A helical minibinder against a betaproteobacterial glutathione S-transferase

The surface that the binder covered on this glutathione S-transferase from Betaproteobacteria was mostly helical and rich in charge. One stretch offered a valine, an arginine and a lysine. Another presented a phenylalanine, an arginine and a proline among several glutamates, and loops near both ends of the chain formed a rim. Every statement about binding here rests on a prediction, with structures and outcomes alike computed rather than measured.

The target sequence was: MKLLGSKTSPYVRKVRVLMAEKGLAHEFVEESVWADTTSVGRFNPLTKVPVLVLGDGTCLYDSSVITEYLDGLATPSLIPAAGRSRAITRRNESLGDGLCDAAVAIVLERKREAARQDPAVLNRQRSKVDAAIATYAELLSRSEWLGGAAPALDDLAAGCALFYVEFRLPEVNWRERHESLRRWAEKLEARPSFASTRPA

The starting binder, 83 residues long, was: MDEALRQLLSDLEKDKRFYEEQFRKATGDPAARAELEEMIEEFEIAIATIEASRGSSESAKRAVLRNVRRRHAEFSDLYRRYQ

The predicted pose of the binder on its target:
Amino acid sequence: MKLLGSKTSPYVRKVRVLMAEKGLAHEFVEESVWADTTSVGRFNPLTKVPVLVLGDGTCLYDSSVITEYLDGLATPSLIPAAGRSRAITRRNESLGDGLCDAAVAIVLERKREAARQDPAVLNRQRSKVDAAIATYAELLSRSEWLGGAAPALDDLAAGCALFYVEFRLPEVNWRERHESLRRWAEKLEARPSFASTRPA
Amino acid sequence: MDEALRQLLSDLEKDKRFYEEQFRKATGDPAARAELEEMIEEFEIAIATIEASRGSSESAKRAVLRNVRRRHAEFSDLYRRYQ
């Protein structure tokens, strides 16, 4: 199977990290999203990465659909099988995806011509970033991992989101502001799956 | 801190202009243009990050300076390919 993506995308990194954690083999195809979005559009009509292309040509997207599919391919599962535990893991993954969305919106707004930048947009998205970070900090003040005794999909998703914030919005400086996040992040980033997927 | 950020911004803008010239010269080489476009975007984001840090706490500015310096060093390693 092929994974279409960019090495700087936190959504793509979430998939790459999960595949590494589960020992799933794949070909990674770097798509030049900024140079030729028509190429990605052949695989995803929304012209976004990641896209997982299966052996029969079936294309899966977005990243949360892909992570659910991949988790089912090998044991151990990083998503609880059913019920409230599964919903909580998926909620915490979704919080990470939403954190990425807010961070990306800030980066894109900052790339606009200065006179066209909207402070209200920047402030609203920053409030989401801060709130998501505070939520993860509170959860991790009460548990070693979001997954409890061991990291689960939501730990992977939160890590990709928080490391993206560190990469693109270093002024947020969440490690110095939240001890529970700093301790958890140090353990998470030492894993081979995270070490091998750093965007820079 | 503000002086260090100002100097880094000047360096980034200079290097970005160099890669923009290489992009214009790479007509007919789609792989080279894609790589150069990614590099130019990384410079744009780094510049925007420094500019957004104005008025931030000294701790936030230190985090920005450290982050962008590291990334700038990595961009400079790619410079050799275009000499």
């Amino acid at each position: 199977m092929k994974l279409l993506g960019s090495k700087t995308s936190p959504y793509v990194r979430k998939v790459r990290v999960l595949m590494a954690e589960k020992g799933l083999a794949h070909e990674f195809v770097e798509e030049s999203v900024w140079a030729d979005t028509t190429s990605v559009g052949r695989f995803n009509p929304l012209t976004k990465v990641p896209v997982l292309v299966l052996g029969d040509g079936t294309c899966l997207y977005d990243s949360s659909v892909i992570t659910e599919y991949l988790d089912g391919l090998a044991t151990p599962s990083l998503i609880p099988a059913a019920g409230r535990s599964r919903a909580i893991t998926r909620r915490n993954e979704s919080l990470g995806d939403g954190l990425c969305d807010a961070a990306v919106a800030i980066v894109l707004e900052r790339k606009r011509e200065a006179a066209r930048q909207d402070p209200a947009v920047l402030n609203r998205q920053r409030s989401k970033v801060d709130a998501a970070i505070a939520t993860y900090a509170e959860l991790l003040s009460r548990s070693e991992w979001l997954g409890g005794a061991a990291p689960a999909l939501d730990d992977l998703a939160a890590g990709c989101a928080l490391f993206y914030v560190e990469f693109r919005l270093p002024e947020v400086n969440w490690r110095e502001r939240h001890e529970s996040l700093r301790r958890w992040a140090e353990k998470l980033e030492a894993r081979p799956s995270f070490a091998s997927t750093r965007p820079a | 801190m503000d002086e260090a950020l100002r100097q880094l911004l000047s360096d980034l803008e200079k290097d970005k202009r160099f890669y923009e010239e290489q992009f214009r010269k790479a007509t007919g080489d789609p792989a080279a243009r894609a790589e150069l476009e990614e590099m130019i975007e990384e410079f744009e984001i780094a510049i925007a990050t420094i500019e957004a840090s104005r008025g931030s706490s000294e701790s936030a500015k230190r985090a920005v300076l450290r982050n962008v310096r590291r990334r700038h060093a990595e961009f400079s390693d790619l410079y050799r390919r275009y000499q």

The binder met the target with its second and third helices. From the second, Glu41 and Glu42 formed salt bridges with target Lys111 and Arg168, respectively. Ile45 lay against both of those residues and target Val107, Ala48 and Ala52 rested on target Arg110, and Thr49 touched target Pro170. From the third helix, Ala60, Ala63, Val64 and Asn67 covered the target's Pro170, Glu171 and Asn173, while Arg71 leaned on target Phe167. This design was the first reference, and each variant was compared with the best design found up to that point.

The first variant changed binder glutamate 44 to leucine, and predicted binding was much weaker. Glu44, on the second helix, had only grazed target Lys111, yet with leucine the binder could no longer be placed reliably on the target. A negative charge near that lysine may have helped, but so slight a contact did not explain so large a loss.

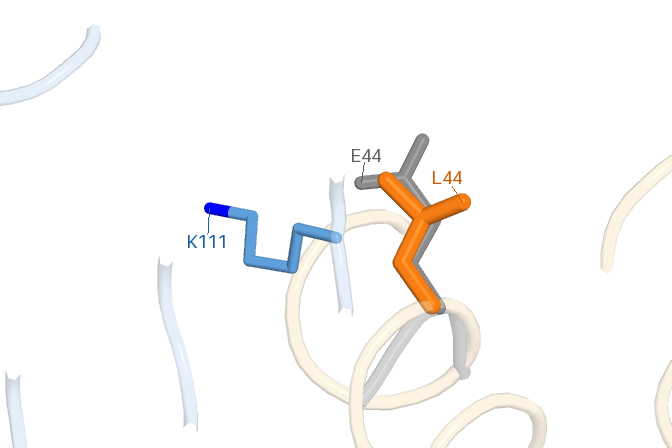
Glutamate 44 to leucine, overlaid on the reference pose near target Lys111, with the old side chain gray, the new one orange and the target residue blue. These views use one predicted model apiece and draw its polar contacts as dashes; the text goes by what most predictions agree on, which may be fewer bonds.

Swapping glutamate 37 to valine also weakened predicted binding sharply. This binder residue had made no consistent contact with the target, and the variant had no dependable bound arrangement, so the contacts offered no explanation. Valine branches close to the backbone and suits a helix less well than glutamate, which could have unsettled the second helix.

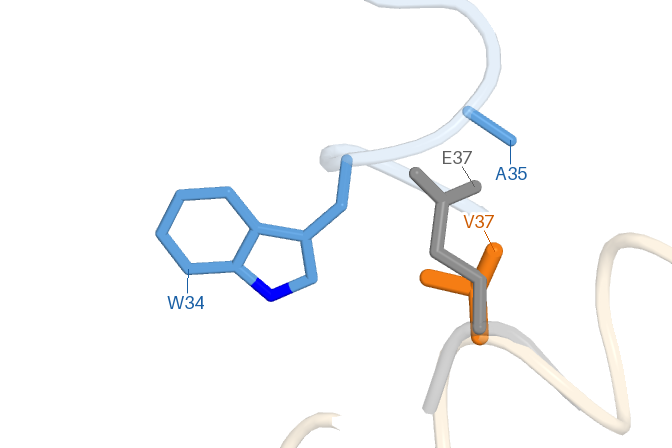
Glutamate 37 to valine, laid onto the reference pose, with target Trp34 and Ala35.

With glutamate 41 changed to leucine, predicted binding fell far below the reference. Binder Glu41 had formed the salt bridge with target Lys111, and the leucine variant gave no trustworthy complex. Leucine can neither pair with a charge nor accept a hydrogen bond, so it probably deprived the lysine of a useful polar partner.

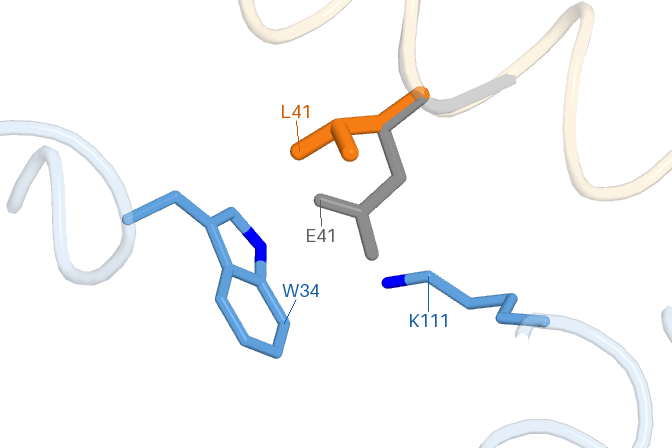
Glutamate 41 to leucine, superimposed on the reference pose beside target Trp34 and Lys111.

Changing threonine 49 to isoleucine made predicted binding stronger. The threonine had touched only target Pro170, whereas the isoleucine lay against both Pro170 and Arg168. A somewhat larger, wholly nonpolar side chain plausibly made a better fit between the proline ring and the hydrocarbon stem of the arginine. The gain came even though binder Ser59 lost its hydrogen bond to target Asn173 and binder Arg66 its salt bridge with target Glu176. This variant became the reference.

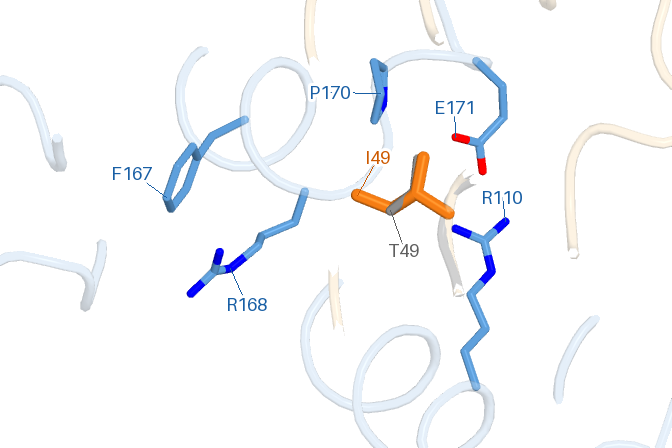
Threonine 49 to isoleucine among target Arg110, Phe167, Arg168, Pro170 and Glu171.

On the Ile49 background, alanine 60 to asparagine gave much weaker predicted binding. Binder Ala60 had rested against target Glu171 from the third helix, and with asparagine the docking became uncertain. The larger polar group may have been hard to accommodate in this particular design, although there was no reliable structure to show a clash.

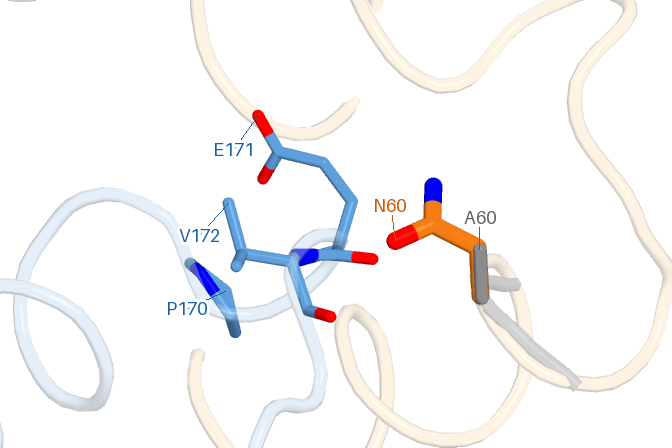
Alanine 60 to asparagine, overlaid on the reference pose near target Pro170, Glu171 and Val172.

One turn along that helix, alanine 63 to threonine caused another large drop in predicted binding. The alanine's methyl group had sat against target Asn173, and the variant found no convincing position on the target. Threonine adds a branch right beside the backbone, so crowding or a less stable helix could have been responsible.

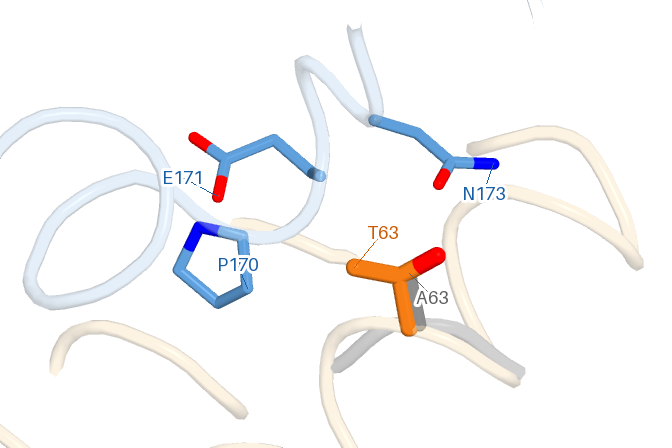
Alanine 63 to threonine, placed on the reference pose with target Pro170, Glu171 and Asn173.

Predicted binding was weaker when arginine 66 was swapped to histidine. In the reference, binder Arg66 only brushed target Asn173, and the histidine made no lasting contact. Binder Ser59 regained its hydrogen bond to Asn173, but on the second helix Glu41 lost its packing against target Lys111 and Ile45 its contact with target Val107. That pattern suggested a small shift of the binder at the second helix's expense.

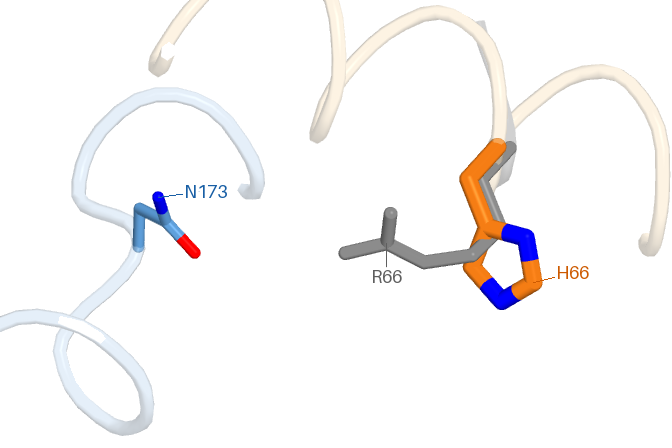
Arginine 66 to histidine beside target Asn173.

Alanine 52 to lysine left predicted binding far weaker. Binder Ala52 had lain against target Arg110, and no credible complex emerged with lysine. The swap put a long, positively charged side chain where a methyl group had faced an arginine, so both bulk and repulsion were likely causes.

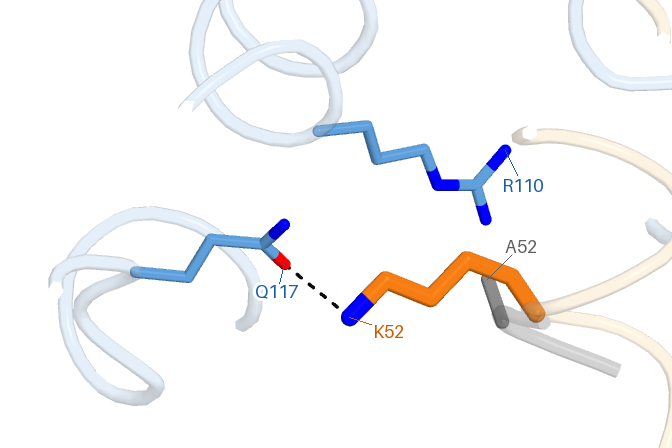
Alanine 52 to lysine, with target Arg110 and Gln117.

Changing glutamate 38 to glutamine made no appreciable difference to predicted binding. Binder Glu38, on the second helix, had been close to the like charge of target Glu30. Glutamine removed that pairing but established no contact of its own, and binder Glu41 lost its packing on target Lys111. Neutralizing the position was apparently not enough, and the swap was not kept.

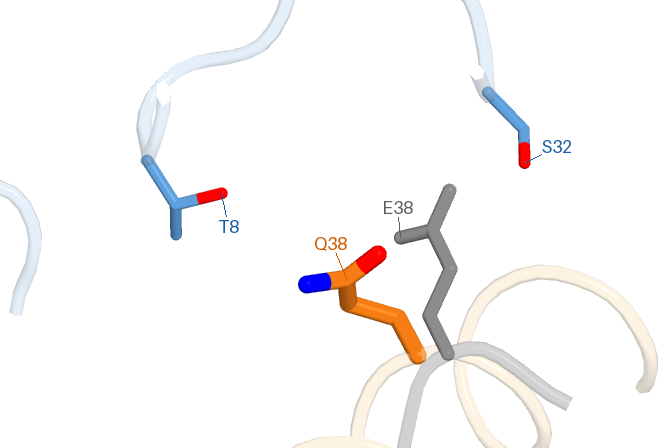
Glutamate 38 to glutamine near target Thr8 and Ser32.

The swap of asparagine 67 to serine strengthened predicted binding. Binder Asn67 had hydrogen bonded to the backbone of target Glu166 and touched Pro170. Serine kept only the proline contact, while binder Ser59 gained hydrogen bonds to target Asn173 and Glu176. The smaller side chain may have let the third helix settle more comfortably, outweighing the lost backbone bond. Ser67 joined Ile49 in the reference.

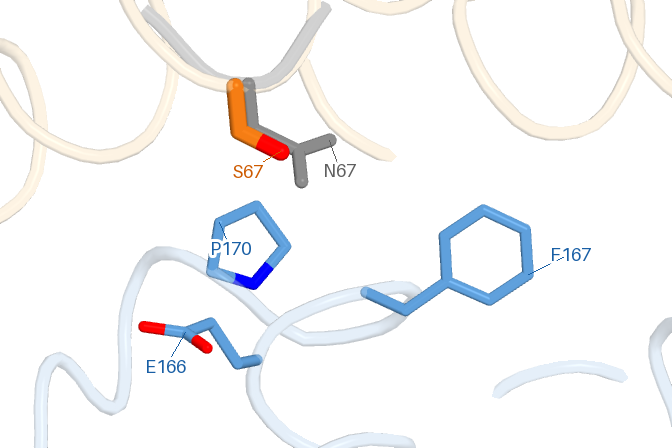
Asparagine 67 to serine against target Glu166, Phe167 and Pro170.

Glutamate 51 to arginine left predicted binding about where it was. Neither side chain at this second-helix position engaged the target consistently, which probably explained why a charge reversal was tolerated. Binder Glu41 picked up a contact with target Trp34 to no evident benefit, and the reference kept Glu51.

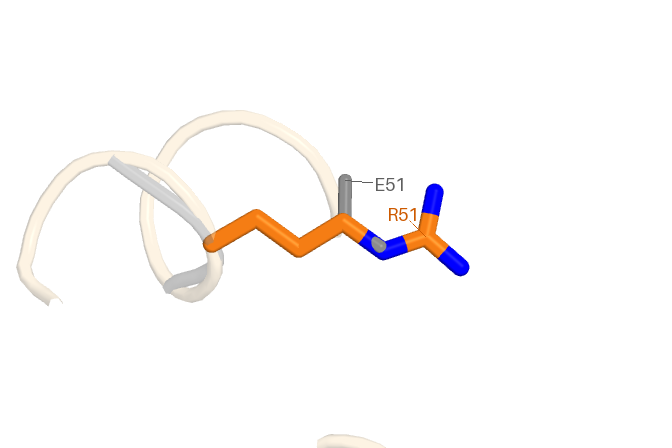
Glutamate 51 to arginine, with no target residue near enough to be drawn.

Taking isoleucine 49 to tyrosine greatly weakened predicted binding. Binder Ile49 had spanned target Arg168 and Pro170, and the tyrosine variant could not be docked with any certainty. Together with the threonine result, this suggested a space of limited size, which rewarded a medium aliphatic side chain but could not take a long, rigid aromatic one.

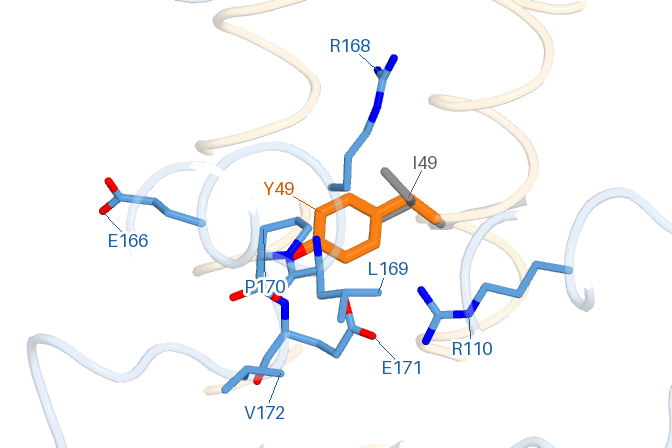
Isoleucine 49 to tyrosine, laid onto the reference pose among target residues including Arg110, Arg168, Pro170 and Glu171.

With glutamate 38 swapped to phenylalanine, predicted binding was stronger. The like-charge encounter with target Glu30 disappeared, and the ring settled against Thr8 and Ala200 in the target's loops, although binder Ile45 lost touch with target Lys111. Since glutamine had removed the same charge without benefit in an earlier reference, the new nonpolar contact was the likelier source of the gain. Phe38 was carried forward with Ile49 and Ser67.

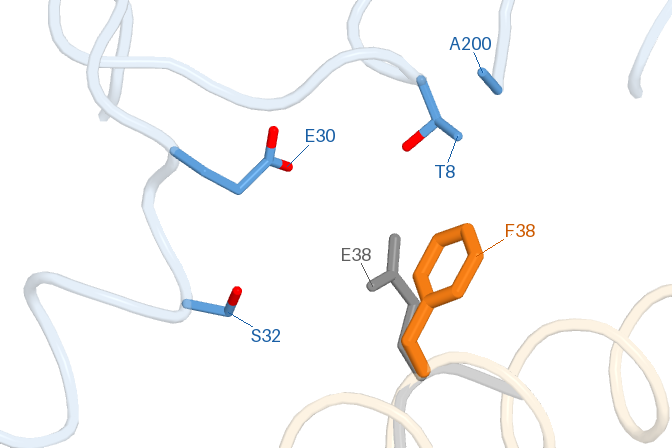
Glutamate 38 to phenylalanine, with target Thr8, Glu30, Ser32 and Ala200.

Predicted binding held steady when glutamate 41 was changed to asparagine. A hydrogen bond to target Lys111 replaced the salt bridge, and the asparagine also touched target Trp34. Elsewhere, binder Ile45 recovered its contact with Lys111 and Phe38 lost target Ala200. Set against the leucine result, albeit from a different background, this implied that a polar partner for the lysine mattered more than a full charge. Glu41 stayed in the reference.

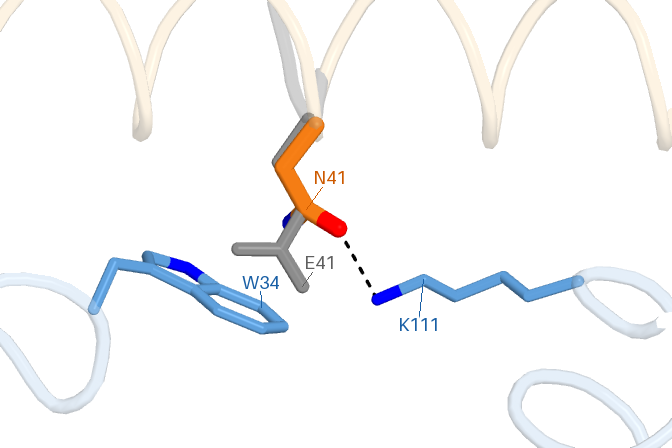
Glutamate 41 to asparagine beside target Trp34 and Lys111.

Alanine 60 to asparagine, tried again on the current reference, left predicted binding essentially unchanged. The asparagine kept the alanine's contact with target Glu171 and added hydrogen bonds to that residue's backbone and to target Asn173, while binder Phe38 lost target Ala200. The new bonds may only have repaid the cost of taking polar groups out of water. The same swap had been very damaging before Ser67 and Phe38 were present, but no variant separated their roles in this tolerance. Ala60 was retained.

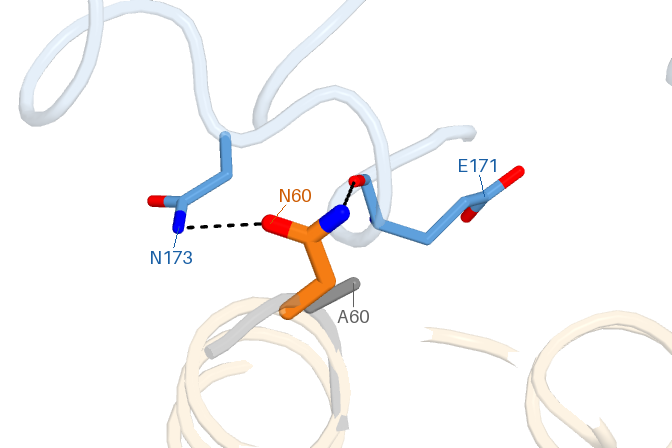
Alanine 60 to asparagine next to target Glu171 and Asn173.

The best design thus combined threonine 49 to isoleucine, asparagine 67 to serine and glutamate 38 to phenylalanine. Its predicted binding was much stronger than that of the starting binder, and its interface was modelled with confidence.

Its sequence was: MDEALRQLLSDLEKDKRFYEEQFRKATGDPAARAELEFMIEEFEIAIAIIEASRGSSESAKRAVLRSVRRRHAEFSDLYRRYQ

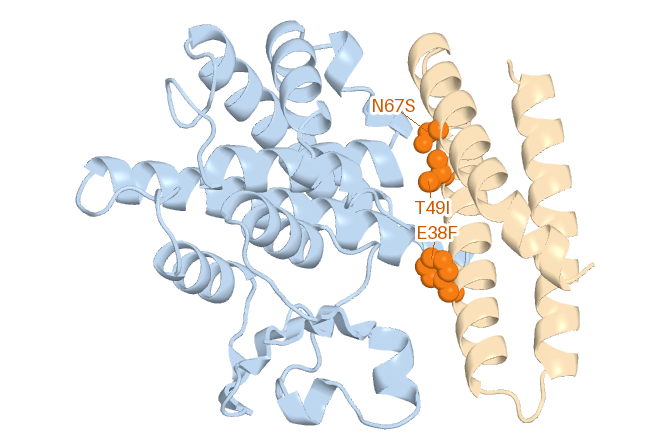
The whole final complex, with the target pale blue, the binder pale orange, and the changed side chains Phe38, Ile49 and Ser67 as orange spheres.

The predictions favored a binder with a compact nonpolar center and polar partners for the target's basic residues. Binder Ile45, Ile49 and Val64 formed that center over target Val107, Arg168 and Pro170, with a medium aliphatic side chain doing best at position 49. Beside it, binder Glu42 paired with target Arg168, and position 41 suited a residue able to bond to target Lys111, either glutamate or asparagine. An aromatic ring at binder position 38 extended the interface to target Thr8 and Ala200.

Elsewhere the predictions favored small binder side chains: alanines at 48 and 52 against target Arg110, alanine at 63 against Asn173, and serine at 67 by Pro170, although position 48, like 42, 45 and 64, was never varied. Alanine was also the safer choice at 60, where tolerance of asparagine depended on the rest of the binder. The swaps to avoid were tyrosine at 49, lysine at 52, threonine at 63, histidine at 66, and aliphatic replacements for the glutamates at 37, 41 and 44, even where the original side chain had seemed to touch very little.